# Shaping a nanobody against a STAS domain

The target is a STAS domain-containing protein from Rhodospirillales, possibly just one domain of it.

Target sequence: MEIKDNNGRLEVELPGIVDLIAAGELRDLMLDALAKDSAADLILRGQAVDRICTAAIQVILAGVPAFRTAARRLEIEDATHMLEASFRQLGLGEDFDNFLVIA

The site combines a helical surface (H81, E84, A85, R88, F96, D97), charged strand residues (R9, R45, R73, E75, E77) and loops, including D78 to T80 and the greasy tail from L100 onward. The binder is a 118-residue nanobody.

Starting sequence: EVQLQESGGGLVQAGGSLRLSCAASGSIFNSSLLGWYRQAPGKQREVVAVITYFGSTKYVDSVKGRFTISRDNAKNTVYLQMNSLKPEDTAVYYCNVAKGYRSRDDEWGKGTLVTVSS

Co-folded model of the target and the binder:
């Protein structure tokens, strides 16, 4: 995984299997993004996700207040229904729904 | 690949109802978030409603209480039930992957025209 700057948006493509190693990489990428002198939001691209572990979901949820404190947003785009199912199976359906934005 | 077919539009009097349907390809329907959008003449396309794979919904304020989005995952279809229609609802209606913040502009269907007369 790596951060890509796409027209002023920082993007990370989540892999098909977001395991414990991927969760650690994602946390490190989020910390790197927060350390930059930038107001850019971080976008997690979820179109490839087939499975995601609990630790990775916890990393994502911990990122929400961290980015908000920096006046930035952490967003999920192109989530698969597998990614949604993983949140709901943990009782985190409302947390998943908070990534929905109607603008 | 992206294939979207909107249907169910037409001419209706104010206060009337219409039900829009959208048949989506399997790859698109695997997306958690789908939505309905509309574009009135001379205006930018706007989101109307979004729905997740498991049925959570959100609506733009101007349609709350009047429109209902639903999906049938077995049929790869998303619906928009529009009640108490107003002339300001006149637009071409589109379905798409509601990646939430933007759909990709080059992946729109032809849409279905809804005309609401007074």
């Amino acid at each position: 995984m790596e951060i890509k700057d796409n027209n002023g948006r920082l993007e990370v493509e989540l892999p098909g299997i977001v395991d414990l190693i991927a969760a650690g990489e994602l946390r490190d990428l989020m910390l790197d993004a927060l350390a930059k002198d930038s107001a850019a939001d971080l976008i997690l691209r979820g179109q490839a996700v087939d499975r995601i572990c609990t630790a990775a979901i916890q990393v994502i949820l911990a990122g929400v207040p961290a980015f908000r404190t920096a006046a930035r947003r952490l967003e999920i785009e192109d989530a698969t229904h597998m990614l949604e199912a993983s949140f709901r199976q943990l009782g985190l359906g409302e947390d998943f729904d908070n990534f929905l934005v109607i603008a | 690949e992206v294939q979207l077919q909107e249907s169910g539009g037409g001419l209706v009097q104010a206060g009337g109802s219409l039900r829009l349907s959208c048949a989506a390809s399997g790859s698109i329907f695997n997306s958690s978030l789908l939505g309905w959008y509309r574009q009135a003449p001379g205006k930018q396309r706007e989101v109307v409603a979004v729905i997740t794979y498991f049925g959570s919904t959100k609506y733009v304020d101007s349609v709350k209480g009047r429109f209902t989005i639903s999906r049938d995952n077995a049929k790869n279809t998303v619906y928009l039930q529009m009640n108490s229609l107003k002339p300001e609802d006149t637009a071409v209606y589109y379905c798409n992957v509601a990646k939430g913040y933007r759909s990709r502009d080059d992946e729109w269907g032809k849409g279905t025209l809804v005309t609401v007369s007074s």

Every structure and binding outcome here comes from computation, not measurement. Numbering runs sequentially along each chain and follows no antibody scheme. Each mutant is made from, and compared with, the best design so far, called the baseline.

## CDR1 and the base of CDR3

Q: What is the expected binding outcome of S32W?

A: Probably greatly diminished binding. In CDR1, S32 lies against target A79, shares a backbone hydrogen bond with it, and also hydrogen-bonds to target E84. With tryptophan, no reliable bound arrangement emerges, which suggests the large ring has nowhere to fit. The baseline keeps serine.

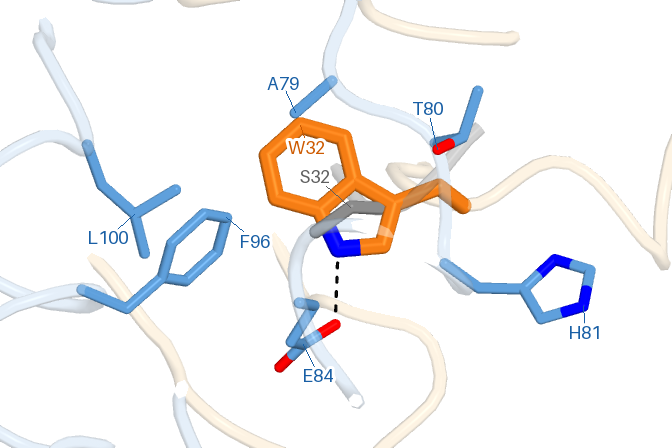
S32W near target A79, H81 and E84, with the old side chain in gray, the new one in orange and target residues in blue. The close-ups each come from a single predicted structure, whose polar contacts are dashed; the text follows the consensus of the predictions, so the two can differ.

Q: With V97N, is binding to the target tightened or loosened?

A: Seemingly neither, by the prediction. Neither valine nor asparagine at this CDR3 position keeps a lasting contact with the target. A salt bridge appears between binder R102 and target E75 without evident benefit, and the baseline stands.

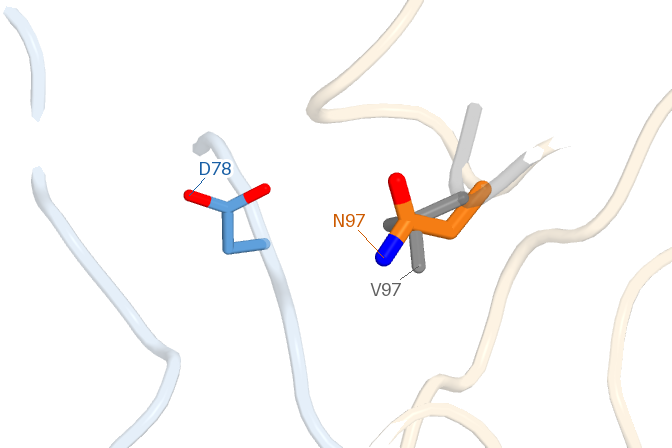
V97N shown with target D78.

Q: Does binding survive K99Q intact?

A: Yes, it is predicted to stay about level. In CDR3, K99 rests against target D78. Glutamine hydrogen-bonds to D78 and leans on target E77, while framework V47 loses touch with target A103. A neutral polar side chain appears to serve as well as a charged one, and lysine stays.

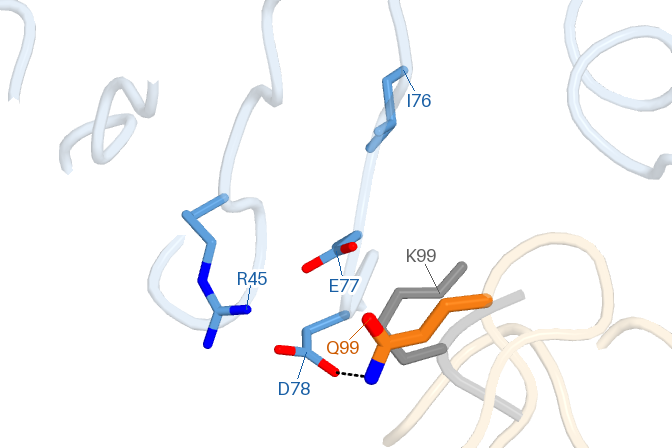
K99Q beside target E77 and D78.

## CDR2 and the helical surface

Q: Is the S56P mutant a poorer binder than the baseline?

A: Yes, a far poorer one in the model. S56 in CDR2 hydrogen-bonds to both R88 and D97 of the target. Proline has no hydroxyl and merely sits against R88. The lost bonds are the likely cost, although proline may also strain the loop. Serine is retained.

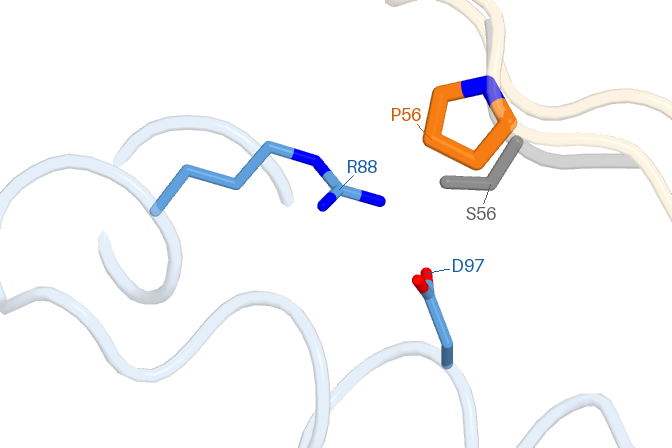
S56P with target R88 and D97.

Q: What happens to binding if we go with F54L?

A: Predicted binding gets weaker. The CDR2 ring of F54 covers target E84, A85 and R88. Leucine touches the same three and bonds to E84 through its backbone, but binder S56 loses its hydrogen bond to R88. Binder T52 and K58 also leave target L100, with K58 meeting D97. A flat ring may support this region better than a branched chain, and the baseline keeps it.

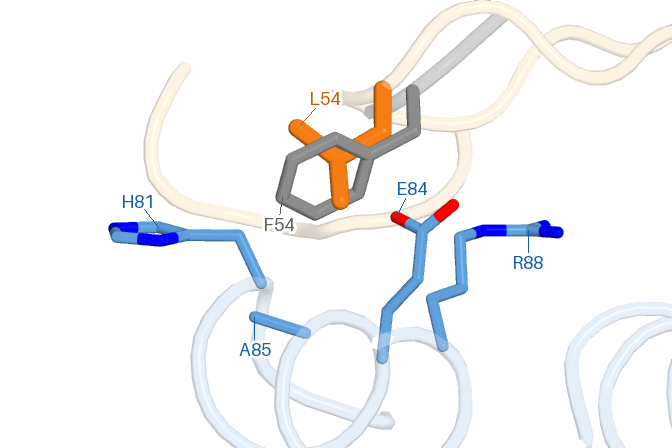
F54L against target E84, A85 and R88.

## Around target D78 and the charged strands

Q: True or false: S31I would boost the binder's affinity for the target.

A: True, predicted affinity goes up. S31 in CDR1 only grazes target A79 and H81, whereas isoleucine settles against target Q47 and D78. The binder shifts, and its K99 gains a salt bridge to target E75 and a backbone hydrogen bond with D78, while some packing on target A79 and L100 is lost.

Even polar residues have carbon atoms that isoleucine can cover, so the gain may come from this packing, the shift or both. S31I enters the baseline.

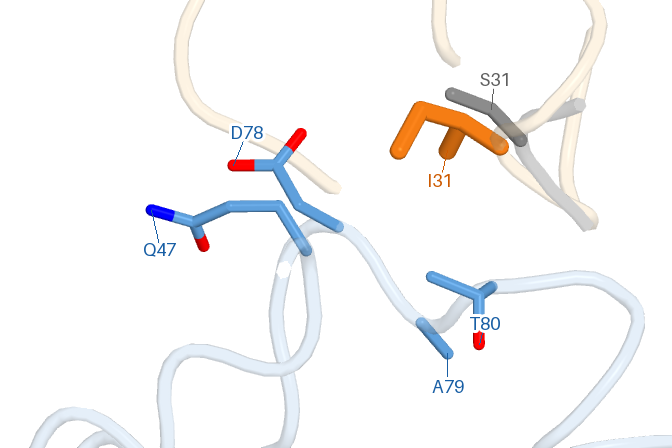
S31I beside target Q47 and D78.

Q: What is the expected binding outcome of R104I?

A: Probably diminished binding. In CDR3, R104 forms a salt bridge with target E77 and lies against target R9, despite the like charges of R9 and R45 nearby. Isoleucine makes no lasting contact, and binder K99 loses its backbone bond with target D78, among other contacts. Arginine's reach and charge seem to outweigh the repulsion in this baseline, so it remains.

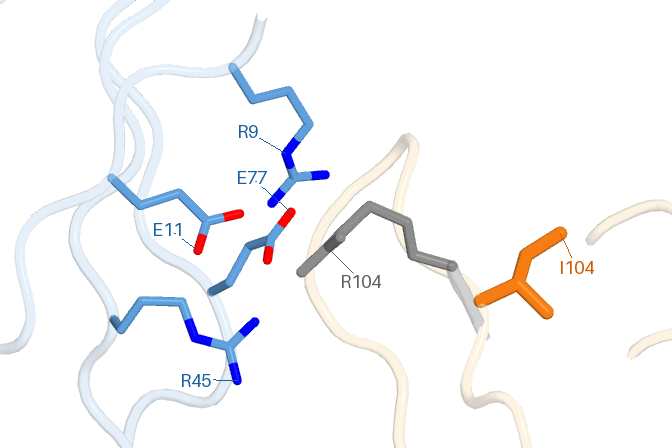
R104I with target R9, R45 and E77.

## CDR2 and CDR1 near target E84

Q: With F54Y, is binding tightened or loosened?

A: Seemingly neither, as computed. Tyrosine preserves the ring's packing on target E84, A85 and R88 and the backbone bond to E84, and it also touches target H81. The added hydroxyl appears tolerated but unrewarded. Phenylalanine stays.

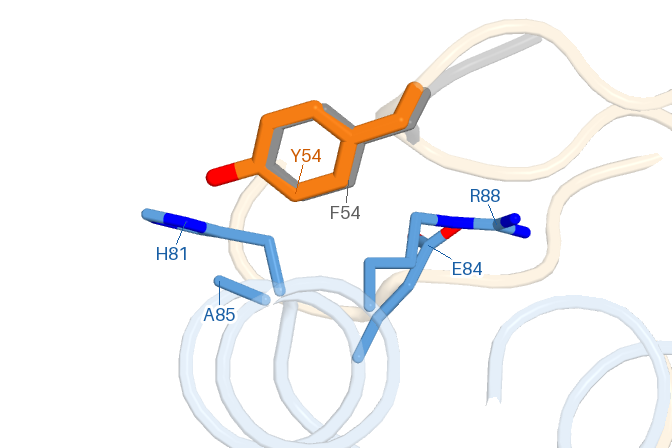
F54Y against target H81, E84, A85 and R88.

Q: Does binding survive S32P intact?

A: No, it is predicted to weaken sharply. Serine's hydrogen bonds to target E84 and the A79 backbone give way to a complex that cannot be modelled with confidence. Proline is compact, but it has neither a hydroxyl nor a backbone NH and it restricts the loop, so small size alone is probably insufficient. The baseline is unchanged.

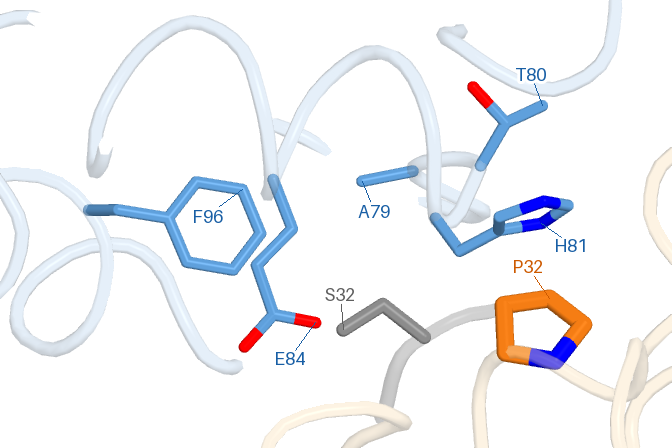
S32P near target A79 and E84.

## CDR3 and the strand carrying E75

Q: Is the G100R mutant a poorer binder than the baseline?

A: No, it is predicted to be a better one. G100 in CDR3 hardly reaches target E77 and D78. Arginine extends across target R73, E75 and V101 and forms a salt bridge with E75. Binder K99 gives up its own bridge to E75 and its backbone bond with D78, while binder T52 and K58 pack on target L100 and I102, respectively.

The new arginine sits near the like charge of R73, and K99 now sits near target R45. Pairing a charge while covering extra surface plausibly more than compensates. G100R joins S31I in the baseline.

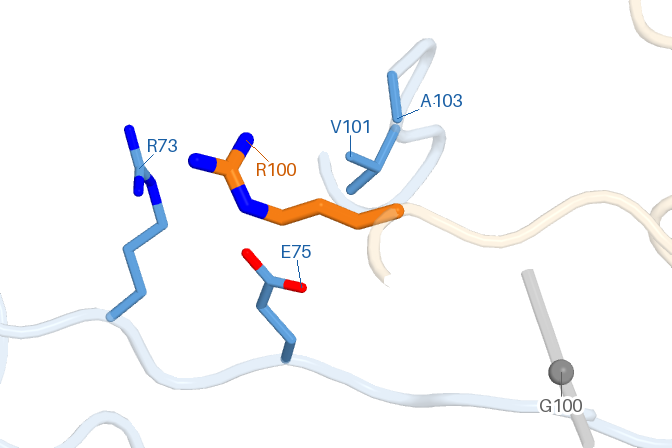
G100R with target R73, E75 and V101, the old binder laid onto the new pose.

## CDR1 and CDR2 from target T80 to the tail

Q: What happens to binding if we go with N30H?

A: Very little; predicted binding is roughly unchanged. N30 in CDR1 makes two hydrogen bonds with target H81, one of them between backbones. Histidine keeps the backbone bond and trades the other for packing on target T80, while binder K99 gains a salt bridge to target D78. The exchange looks even, and asparagine stays.

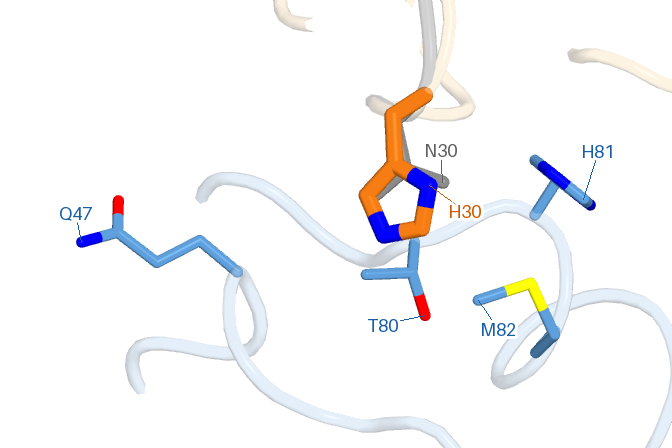
N30H beside target T80 and H81.

Q: True or false: F54L would boost affinity in the baseline carrying S31I and G100R.

A: False; predicted affinity goes down. Leucine again touches target E84, A85 and R88, and binder S56 again loses its bond to R88. The repeat supports the idea that the ring helps organize its neighbors. F54 is kept.

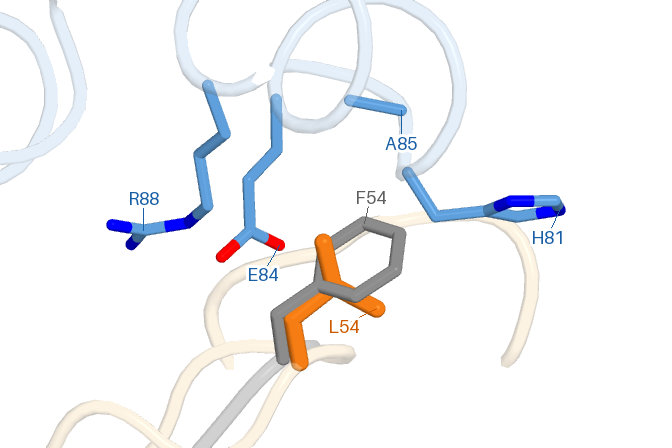
F54L with target H81, E84, A85 and R88.

Q: What is the expected binding outcome of F54D?

A: Probably greatly diminished binding. Aspartate forms a salt bridge with target R88, but it abandons the ring's packing on target E84 and A85 and puts a negative charge beside E84. Binder T52 stops packing on E84, and binder S56 loses its bond to R88. One salt bridge apparently cannot repay all this, and the baseline stands.

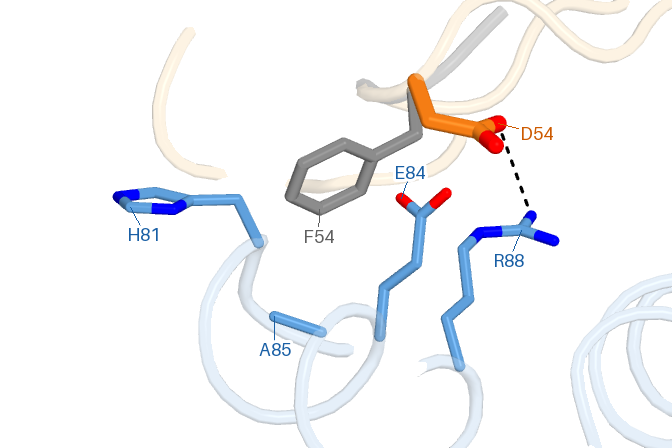
F54D near target E84 and R88.

Q: With L33Y, is binding tightened or loosened?

A: Neither, going by the model. L33 in CDR1 rests on target L100. Tyrosine keeps that contact, adds target F96 and F99, and hydrogen-bonds to the F96 backbone. Other packing is gained too, while binder N30 loses one bond to target H81. The contacts do not explain why the larger footprint earns nothing. Leucine remains.

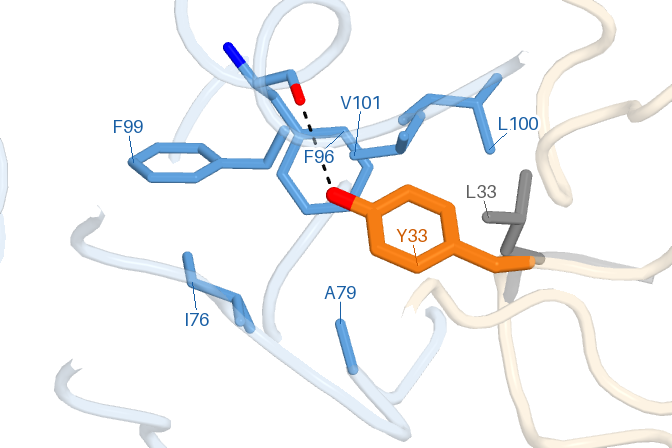
L33Y among target F96, F99 and L100.

Q: Does binding survive S32Q intact?

A: No, a steep drop is predicted. Glutamine keeps the backbone bond with target A79, touches target A79, T80, H81 and E84, and hydrogen-bonds to the T80 backbone. However, serine's hydrogen bond to E84 disappears, binder I31 leaves target Q47, and binder F54 leaves target R88. The longer chain probably displaces its neighbors, and like tryptophan and proline it lacks serine's short hydroxyl. Serine stays.

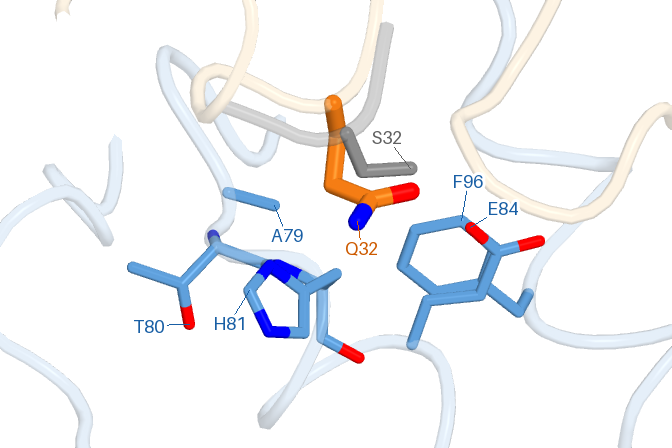
S32Q with target A79, T80, H81 and E84.

Q: Is the F54R mutant a poorer binder than the baseline?

A: Yes, it is computed to be much poorer. Arginine touches target E84 and R88 but loses A85 and forms no salt bridge with E84. Binder N30 also drops a bond to target H81. Since either charge fares badly at position 54, the patch seems to favor a neutral aromatic ring. The mutation is dropped.

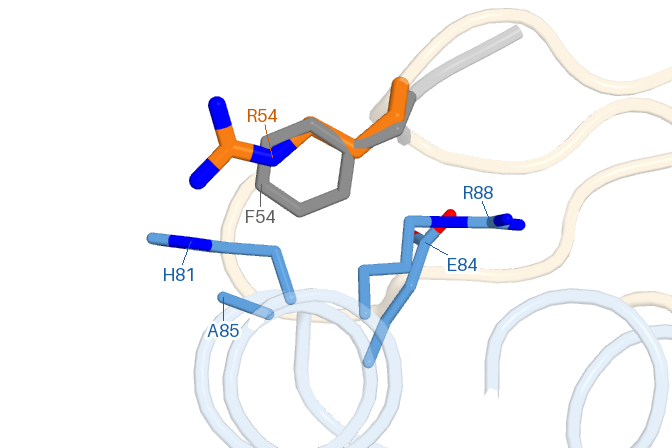
F54R against target E84 and R88.

## What this target wants from a binder

The best design carries S31I and G100R. It is predicted to bind far better than the start, with a confidently modelled interface.

Final sequence: EVQLQESGGGLVQAGGSLRLSCAASGSIFNISLLGWYRQAPGKQREVVAVITYFGSTKYVDSVKGRFTISRDNAKNTVYLQMNSLKPEDTAVYYCNVAKRYRSRDDEWGKGTLVTVSS

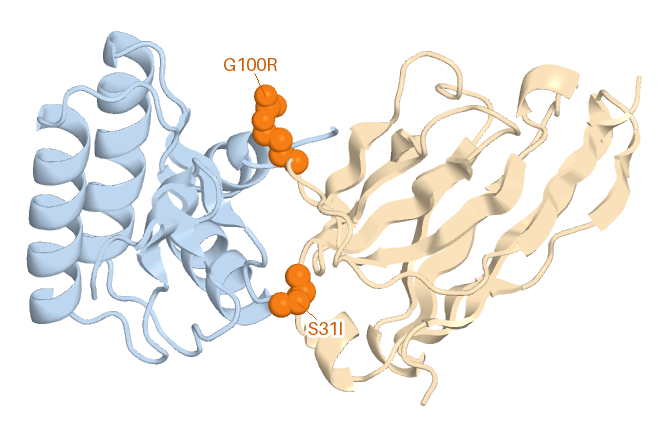
The whole final complex, with the target in pale blue, the binder in pale orange and side chains that differ from the start as orange spheres.

The predictions favor serine at binder positions 32 and 56, the first bonding to target A79 and E84, the second to target R88 and D97. Binder position 54 needs an aromatic ring, phenylalanine or tyrosine, over target E84, A85 and R88.

They also favor isoleucine at binder position 31 against target Q47 and D78, and arginine at binder position 100 paired with target E75. Arginine is preferred to isoleucine at binder position 104, though that comparison predates G100R. Binder positions 30, 33, 97 and 99 each tolerate the one alternative tried.

By these predictions, avoid bulk at binder position 32, proline at 32 or 56, and leucine or a charge at 54. Judge a new contact together with what it displaces, because touching more of this target does not always improve modelled binding.